# Mutations in a minibinder for Cylas formicarius odorant binding protein 35

The target is odorant binding protein 35 from Cylas formicarius.

Target sequence: MKYIIVLAATLAYATGAPVYTQEILDVHFACQNITEYFVPQTVFAQLEFQKVPPSDVDIPDNFDDHMFCMYSGLGFESDSGELDLAVAADKLKTLFVDPNNSAAIVSECAAPTQGLQDPVEVAGIFYFCTLPLYA

Starting minibinder sequence: MSEEEEIEEKLEFAEEQAEDLKEFMEFVKEIIDSDDGDNPDAEDILSPILNYLYRRYAELKERIEELEEELEEIQ

Modelled complex:
């Protein structure tokens, strides 16, 4: 019993990539096909797979533009920077360690974007707030 | 900008995208193939992504061929 519990906890801790839906991948590569939104994949590999702290990643100047393209394409960010929290929670939940927390994560990370008028700034703040909770 | 210059810029961008994607596919494959992997669920999660990336790469290569043909028709 003890050894099974310890092994199960170790395996749960060792599982470790976000689950990307086909929609997320489709929108990502649609955005990557636009010159102004193209971001080298190594940036996403470092942030999302290798879990490198953002301060140690060479993040390009257009990164937040790419994220705005993503969130607009997924249908949850408007051109004025408003976030549809229900849609965001639904679209992003499989990326998180605990998909059942998606609504809480999205609500918490939308809070610092309140009142901002620049949709690109909104996208960047929201992305980096949610990123630590990716699987 | 001339038509030739537009096609050349599109071709250069498509080639950049393809090389970038190829490097990422190699990165993902290395995670899956790692002998040091203590993470058997990573292969189950990452193989669908790698399969998706192969399809996108094939689409990019087809796009490059189309652009090369367009350029030849003008030159």
């Amino acid at each position: 019993m003890k050894y099974i519990i310890v092994l199960a906890a170790t395996l749960a801790y060792a599982t470790g990539a976000p689950v990307y839906t086909q929609e997320i991948l489709d929108v990502h590569f649609a955005c990557q096909n636009i010159t102004e939104y193209f971001v080298p994949q190594t940036v996403f590999a470092q942030l999302e797979f290798q879990k490198v702290p953002p301060s140690d990643v060479d993040i390009p100047d257009n990164f937040d533009d790419h994220m705005f393209c993503m969130y607009s394409g997924l249908g949850f960010e408007s051109d004025s920077g408003e976030l549809d929290l229900a849609v965001a929670a639904d679209k992003l939940k499989t990326l998180f360690v605990d998909p059942n927390n998606s609504a809480a994560i999205v609500s918490e990370c939308a809070a610092p974007t309140q009142g901002l008028q620049d949709p690109v700034e909104v996208a960047g703040i929201f992305y980096f707030c949610t990123l630590p909770l990716y699987a | 900008m001339s038509e030739e210059e537009e096609i050349e810029e599109k071709l250069e961008f498509a080639e950049e995208q393809a090389e970038d994607l190829k490097e990422f596919m190699e990165f993902v494959k290395e995670i899956i193939d790692s002998d040091d992997g203590d993470n058997p669920d990573a292969e189950d999660i990452l193989s669908p992504i790698l399969n998706y990336l192969y399809r996108r790469y094939a689409e990019l290569k087809e796009r490059i061929e189309e652009l090369e043909e367009e350029l030849e028709e003008i030159q």

Every structure and binding outcome described here comes from computation, and none has been measured in an experiment.

## Round 1: D20N

D20N, in the binder's first helix, is expected to give a much weaker binder. Asp20 rests against the target's Phe38, Pro40 and Gln41 and hydrogen-bonds to the Gln41 backbone. Asn20 does the same, so the contacts leave the drop unexplained. The negative charge may matter, since a carboxylate generally accepts hydrogen bonds more strongly than an amide. The starting sequence remains the working design.

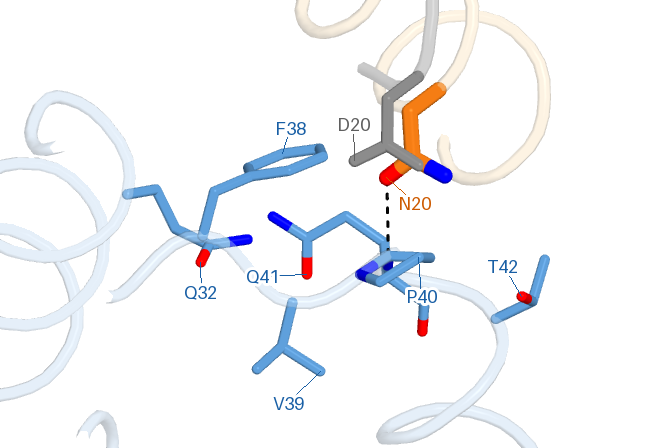
D20N near the target's Phe38, Pro40 and Gln41, with the old side chain in gray, the new one in orange and target residues in blue. Here and below, any dashes link polar atoms that lie close in one sampled model; the text counts only contacts that most of the models share.

## Round 2: Q17N/D20P

With Q17N/D20P, computed binding goes down sharply. In the working design, Gln17 lies against the target's Phe38 and hydrogen-bonds to Asn33 and the Gln32 backbone. The variant cannot be placed on the target with confidence, so its contacts are unknown. Asparagine shortens the reach at 17, while proline removes the carboxylate at 20 and tends to disrupt helices. Either could be responsible, and both are dropped.

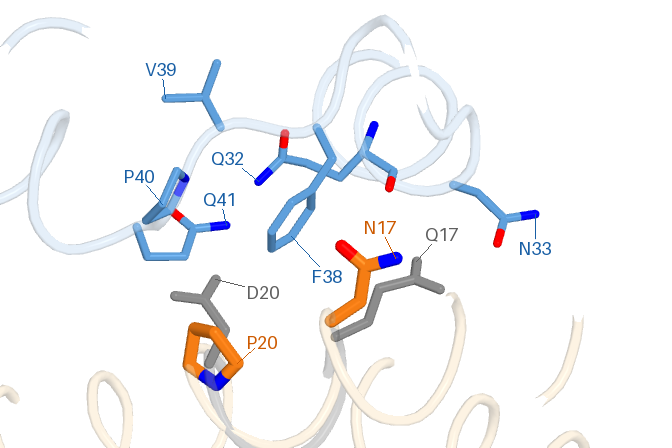
Q17N/D20P laid onto the working design's pose, near target residues Gln32, Asn33, Phe38 and Gln41.

## Round 3: E16Y/F24A

The first-helix pair E16Y/F24A is predicted to be deleterious. Tyr16 meets the target's Phe38, as Glu16 does. Phe24 spans target residues Gln41, Ala45 and Phe49, whereas Ala24 reaches only Gln41. Lost nonpolar packing is a plausible cause, though the mutations are not tested separately. Neither is kept.

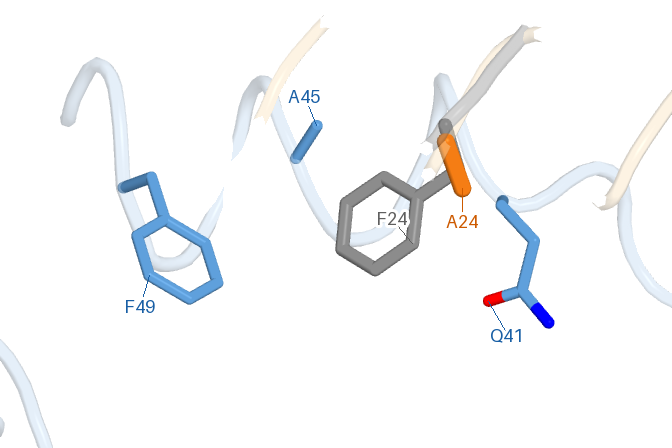
F24A beside the target's Gln41, Ala45 and Phe49.

## Round 4: Y52H

Computed binding goes down with Y52H, in the second helix. Tyr52 lies across the target's Leu25, Asp26 and Phe29, hydrogen-bonding to the Asp26 side chain and the backbone of Leu25 and Asp26. His52 retains the packing but trades those bonds for one to target Gln22. The shorter ring probably cannot reach where the tyrosine hydroxyl does, and Tyr52 stays.

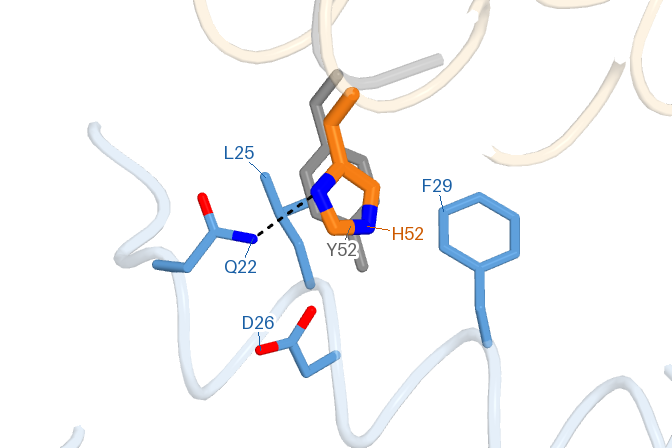
Y52H among target residues Gln22, Leu25, Asp26 and Phe29.

## Round 5: Q17A

The Q17A variant is expected to be a weaker binder. Alanine cannot make the hydrogen bonds from Gln17 to the target's Gln32 and Asn33, and it only grazes Phe38. Nearby, binder Phe13 loses target Ile34, and binder Glu16 loses Phe38. This suggests that the longer side chain helps seat the whole stretch of helix, beyond any value of its own bonds. Gln17 is retained.

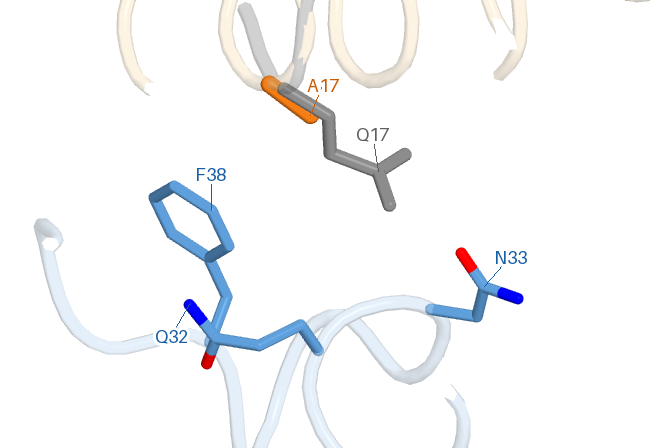
Q17A next to the target's Gln32, Asn33 and Phe38.

## Round 6: F13H

F13H is predicted to be strongly deleterious. Phe13, on the first helix, nestles against the target's Asn33, Ile34, Thr35 and Phe38. His13 keeps most of this and adds hydrogen bonds to the backbone of Gln32 and Asn33, but it loses Ile34, and binder Gln17 no longer bonds to Gln32. In this sequence, the new polar contacts apparently do not repay the loss of a larger, more hydrophobic ring. The mutation is set aside.

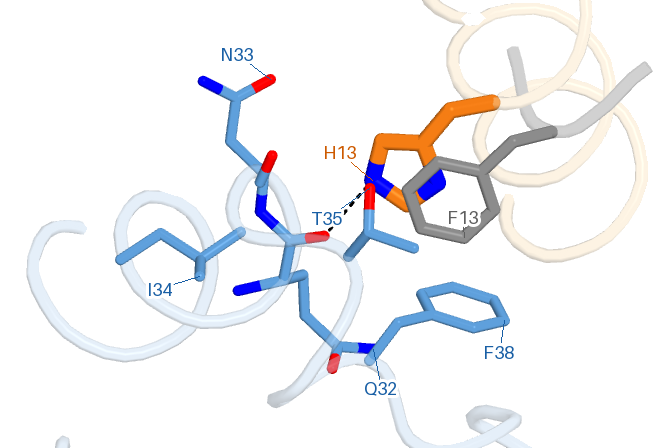
F13H with target residues Gln32, Asn33, Ile34, Thr35 and Phe38.

## Round 7: L21S/Y52F

L21S/Y52F is expected to make a far weaker binder. Leu21 on the first helix touches the target's Phe29, while the small, polar Ser21 finds no lasting partner. Phe52 still covers target Leu25, Asp26 and Phe29 but has no hydroxyl for hydrogen bonding. Binder Ile49 gains contact with target Leu25, and binder Arg56 bonds to target Asn33, evidently without making up the deficit. The cost cannot be divided between the mutations, and both are discarded.

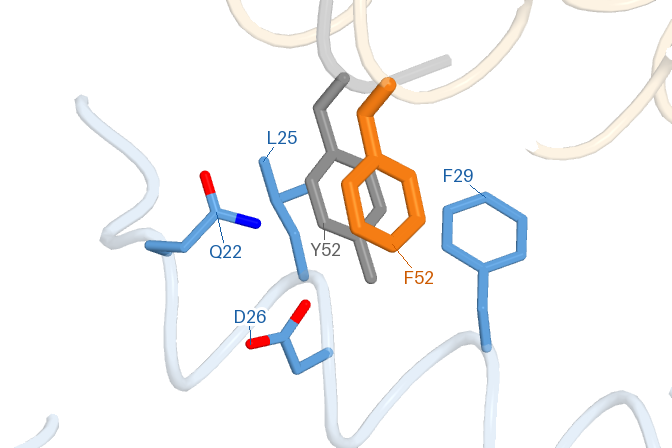
Y52F against the target's Leu25, Asp26 and Phe29.

## Round 8: A42Q

With A42Q, computed binding goes up. Ala42, near the beginning of the second helix, has no persistent contact with the target. The longer Gln42 reaches Gly16 in a target loop. Extending the edge of the interface may account for the gain, although this is a small contact on which to rest an explanation. A42Q becomes part of the working design.

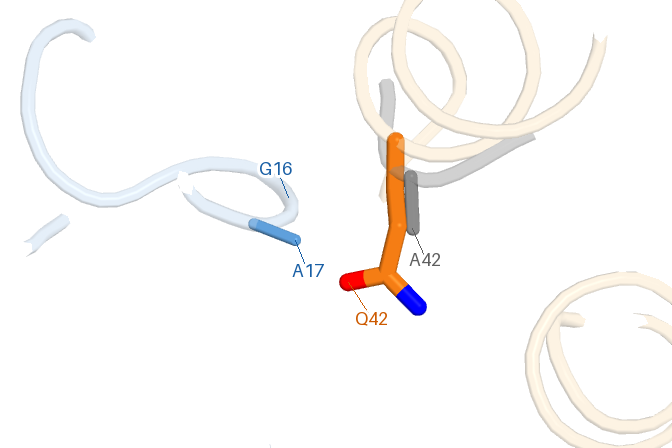
A42Q near target residues Gly16 and Ala17.

## Round 9: Y52H

Y52H, now made alongside Gln42, is again predicted to be deleterious. Here Tyr52 touches the target's Gln22 as well as Leu25, Asp26 and Phe29. Histidine once more bonds to Gln22 and gives up the hydrogen bonds to Leu25 and Asp26. The repeat supports the inference that this site suits a long aromatic side chain with a polar tip. The working design keeps its tyrosine.

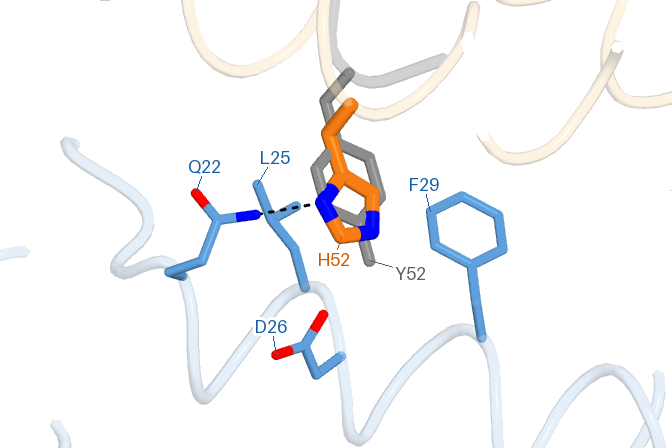
Y52H in the Gln42 design, beside the target's Gln22, Leu25, Asp26 and Phe29.

## Round 10: I49L/E65V

The second-helix variant I49L/E65V is expected to be a stronger binder. Binder Ile49 contacts the target's Tyr20, whereas Leu49 meets the target's Leu25 and Phe49. Leucine branches farther from the backbone, which may fit these hydrophobic partners better. Position 65 has no stable target contact as either glutamate or valine, so I49L is the likelier contributor, but the round does not isolate it.

Binder Gln17 also loses its hydrogen bond to the target's Gln32 backbone, which suggests that this bond is dispensable. Both mutations join A42Q in the working design.

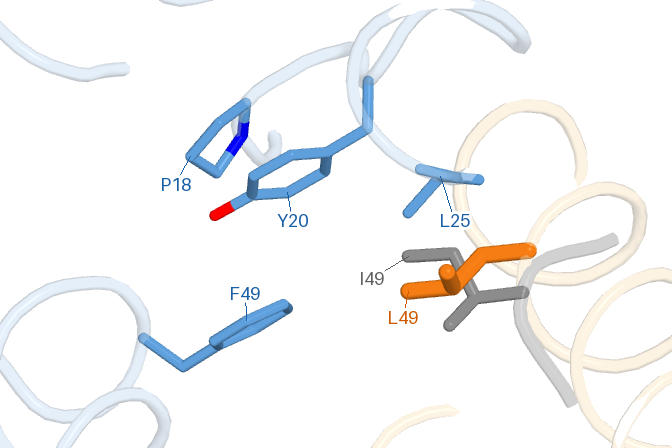
I49L with the target's Tyr20, Leu25 and Phe49.

## Round 11: F13I

Computed binding goes down steeply with F13I. Where Phe13 covers the target's Asn33, Ile34, Thr35 and Phe38, Ile13 merely brushes Thr35. Binder Glu16 also comes away from Phe38, although Gln17 regains its bond to target Gln32. Hydrophobicity alone seems insufficient here, and the reach and flat face of a ring probably matter. Phe13 stays.

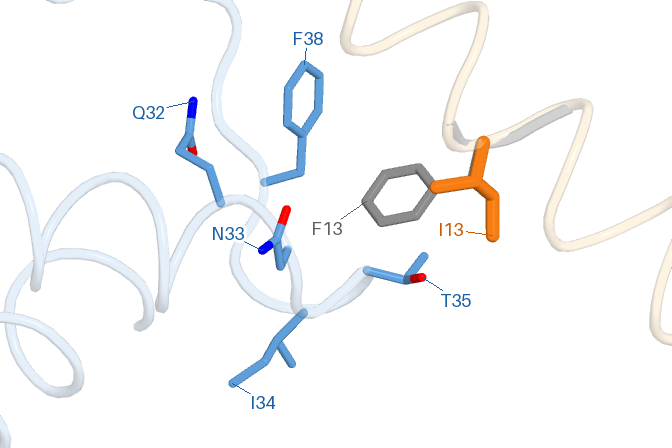
F13I near target residues Asn33, Ile34, Thr35 and Phe38.

## Round 12: E9A

E9A is predicted to be neutral. Neither glutamate nor alanine at this early position in the first helix engages the target consistently. Far along the binder, Gln42 picks up a hydrogen bond to the target's Gly16 backbone, with no evident benefit. The working design is unchanged.

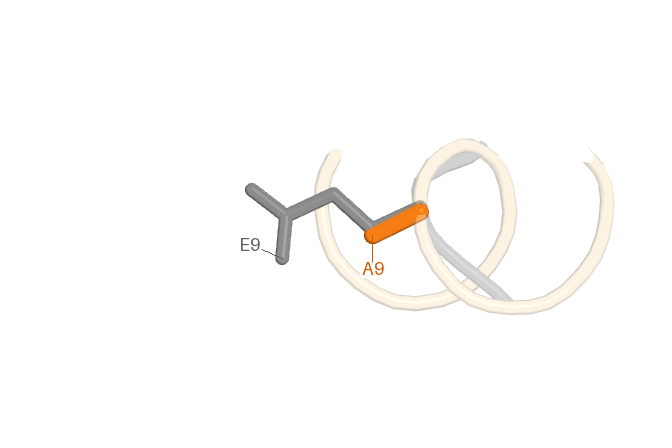
E9A, with no target residue close enough to be drawn.

## Round 13: K10A

Computed binding stays about level with K10A. Like its neighbour, position 10 has no lasting target contact before or after mutation. Losing either the negative charge at 9 or the positive charge at 10 thus appears to be tolerated. K10A is not carried forward.

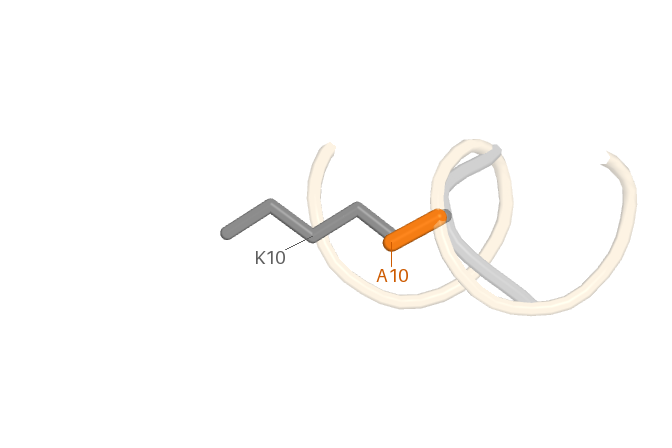
K10A, which has no target residue near enough to show.

## Round 14: F13V/N39Q

A much weaker binder is expected from F13V/N39Q. Val13 keeps only a glancing contact with the target's Thr35, and binder Glu16 again loses target Phe38. Position 39, in the loop between the binder's helices, holds no steady contact as asparagine or glutamine. Binder Gln17 and Gln42 gain backbone hydrogen bonds to target Gln32 and Gly16, respectively, and Gln42 also rests against Gly16. The resemblance to F13I points to the missing ring, though a role for N39Q cannot be excluded. Neither mutation is adopted.

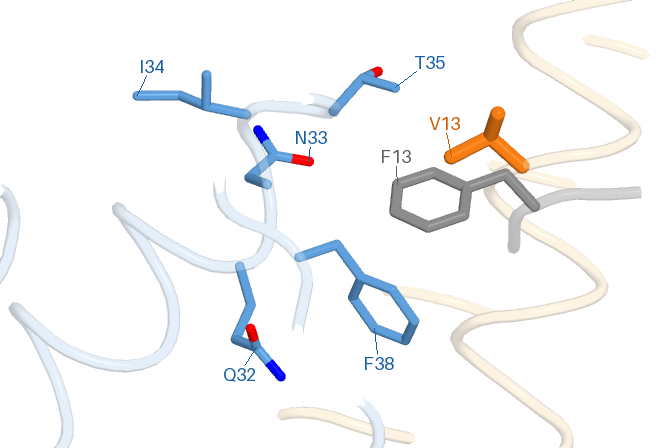
F13V beside the target's Asn33, Ile34, Thr35 and Phe38.

## Round 15: I45L

I45L leaves computed binding essentially unchanged. Ile45, on the second helix, sits against Ala17 and Val19 in a target loop, and Leu45 touches only Ala17. This edge of the interface seems to accept either branching pattern, with little depending on Val19. The working design retains Ile45.

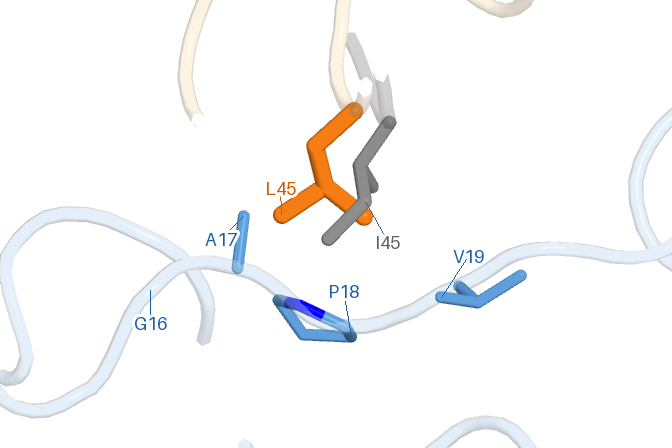
I45L along the target loop from Gly16 to Val19.

## Round 16: N39D

The loop mutation N39D is predicted to be neutral. Asn39 has no consistent partner in the working design, and Asp39 only skims the target's Thr15 and Gly16. Neither offers a positive charge to pair with the carboxylate, which may explain the lack of effect. Asn39 is kept.

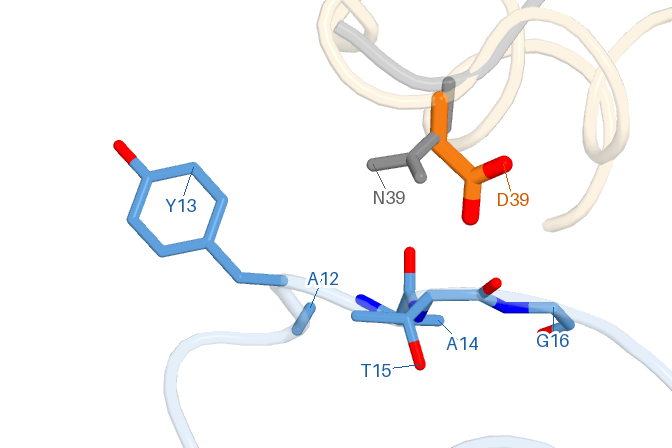
N39D near target residues Ala14, Thr15 and Gly16.

## Round 17: F13H/P48F

With F13H/P48F, computed binding is about the same as for the working design. As in round 6, His13 bonds to the backbone of the target's Gln32 and Asn33 and retains Asn33, Thr35 and Phe38 while losing Ile34. On the second helix, Pro48 has no stable target contact, whereas Phe48 lightly touches target Tyr20, Gln22 and Leu25. Binder Ile45 loses target Ala17.

F13H alone carries a large predicted penalty in the starting sequence, so something differs here. Phe48 may compensate through its contacts or by replacing a helix-disrupting proline, or the mutations already adopted may make histidine more tolerable. The round cannot separate these possibilities, and the pair is not kept.

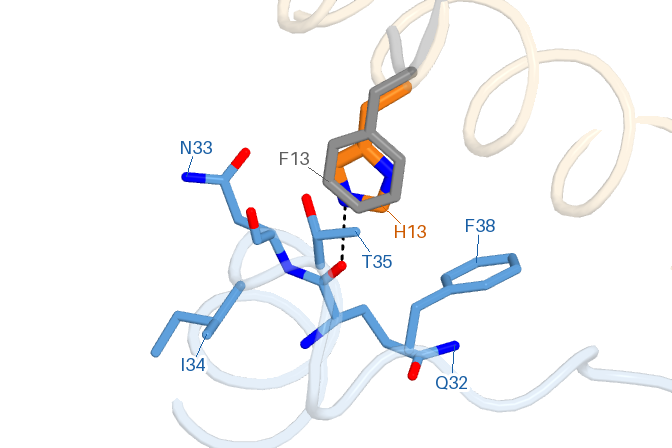
F13H in the F13H/P48F variant, with the target's Gln32, Asn33, Ile34, Thr35 and Phe38.

## The resulting design: A42Q/I49L/E65V

The best design overall is the working design from round 10, which has a confidently modelled interface and is expected to be a stronger binder than the start. In its model Gln42 has no steady target contact, so the reason for that mutation's benefit remains uncertain. Gln17 rests on the target's Phe38 without its original hydrogen bonds.

Final sequence: MSEEEEIEEKLEFAEEQAEDLKEFMEFVKEIIDSDDGDNPDQEDILSPLLNYLYRRYAELKERIVELEEELEEIQ

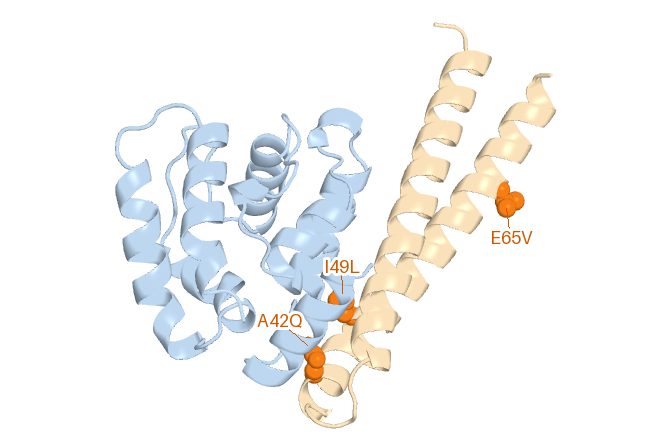
The whole final complex, with the target in pale blue, the binder in pale orange and the side chains that differ from the start as orange spheres.

## What this target wants from a binder

On the first helix, the predictions favor phenylalanine at 13 against the target's Asn33 to Thr35 and Phe38, glutamine at 17 beside Phe38, and aspartate at 20 bonding to the Gln41 backbone. They also support hydrophobic bulk at 21 for target Phe29 and at 24 for target Ala45 and Phe49, though that evidence comes from paired mutations.

On the second helix, they favor tyrosine at 52, lying on the target's Phe29 and bonding to Leu25 and Asp26. Leucine at 49, facing the target's Leu25 and Phe49, is favored in combination with Val65, and glutamine is preferred to alanine at 42. Binder Phe27, Ile31, Leu46, Leu53 and Arg56 also contact the target but are untested. Positions 9, 10, 39 and 45 tolerate the single mutations tried.

The predictions argue against isoleucine or valine at 13, alanine at 17, asparagine at 20 and histidine at 52, and against Q17N/D20P as a pair. Histidine at 13 is risky, breaking even only alongside Phe48 in the later design. Overall, they favor preserving the aromatic packing and the polar contacts of Asp20 and Tyr52 over adding hydrogen bonds elsewhere.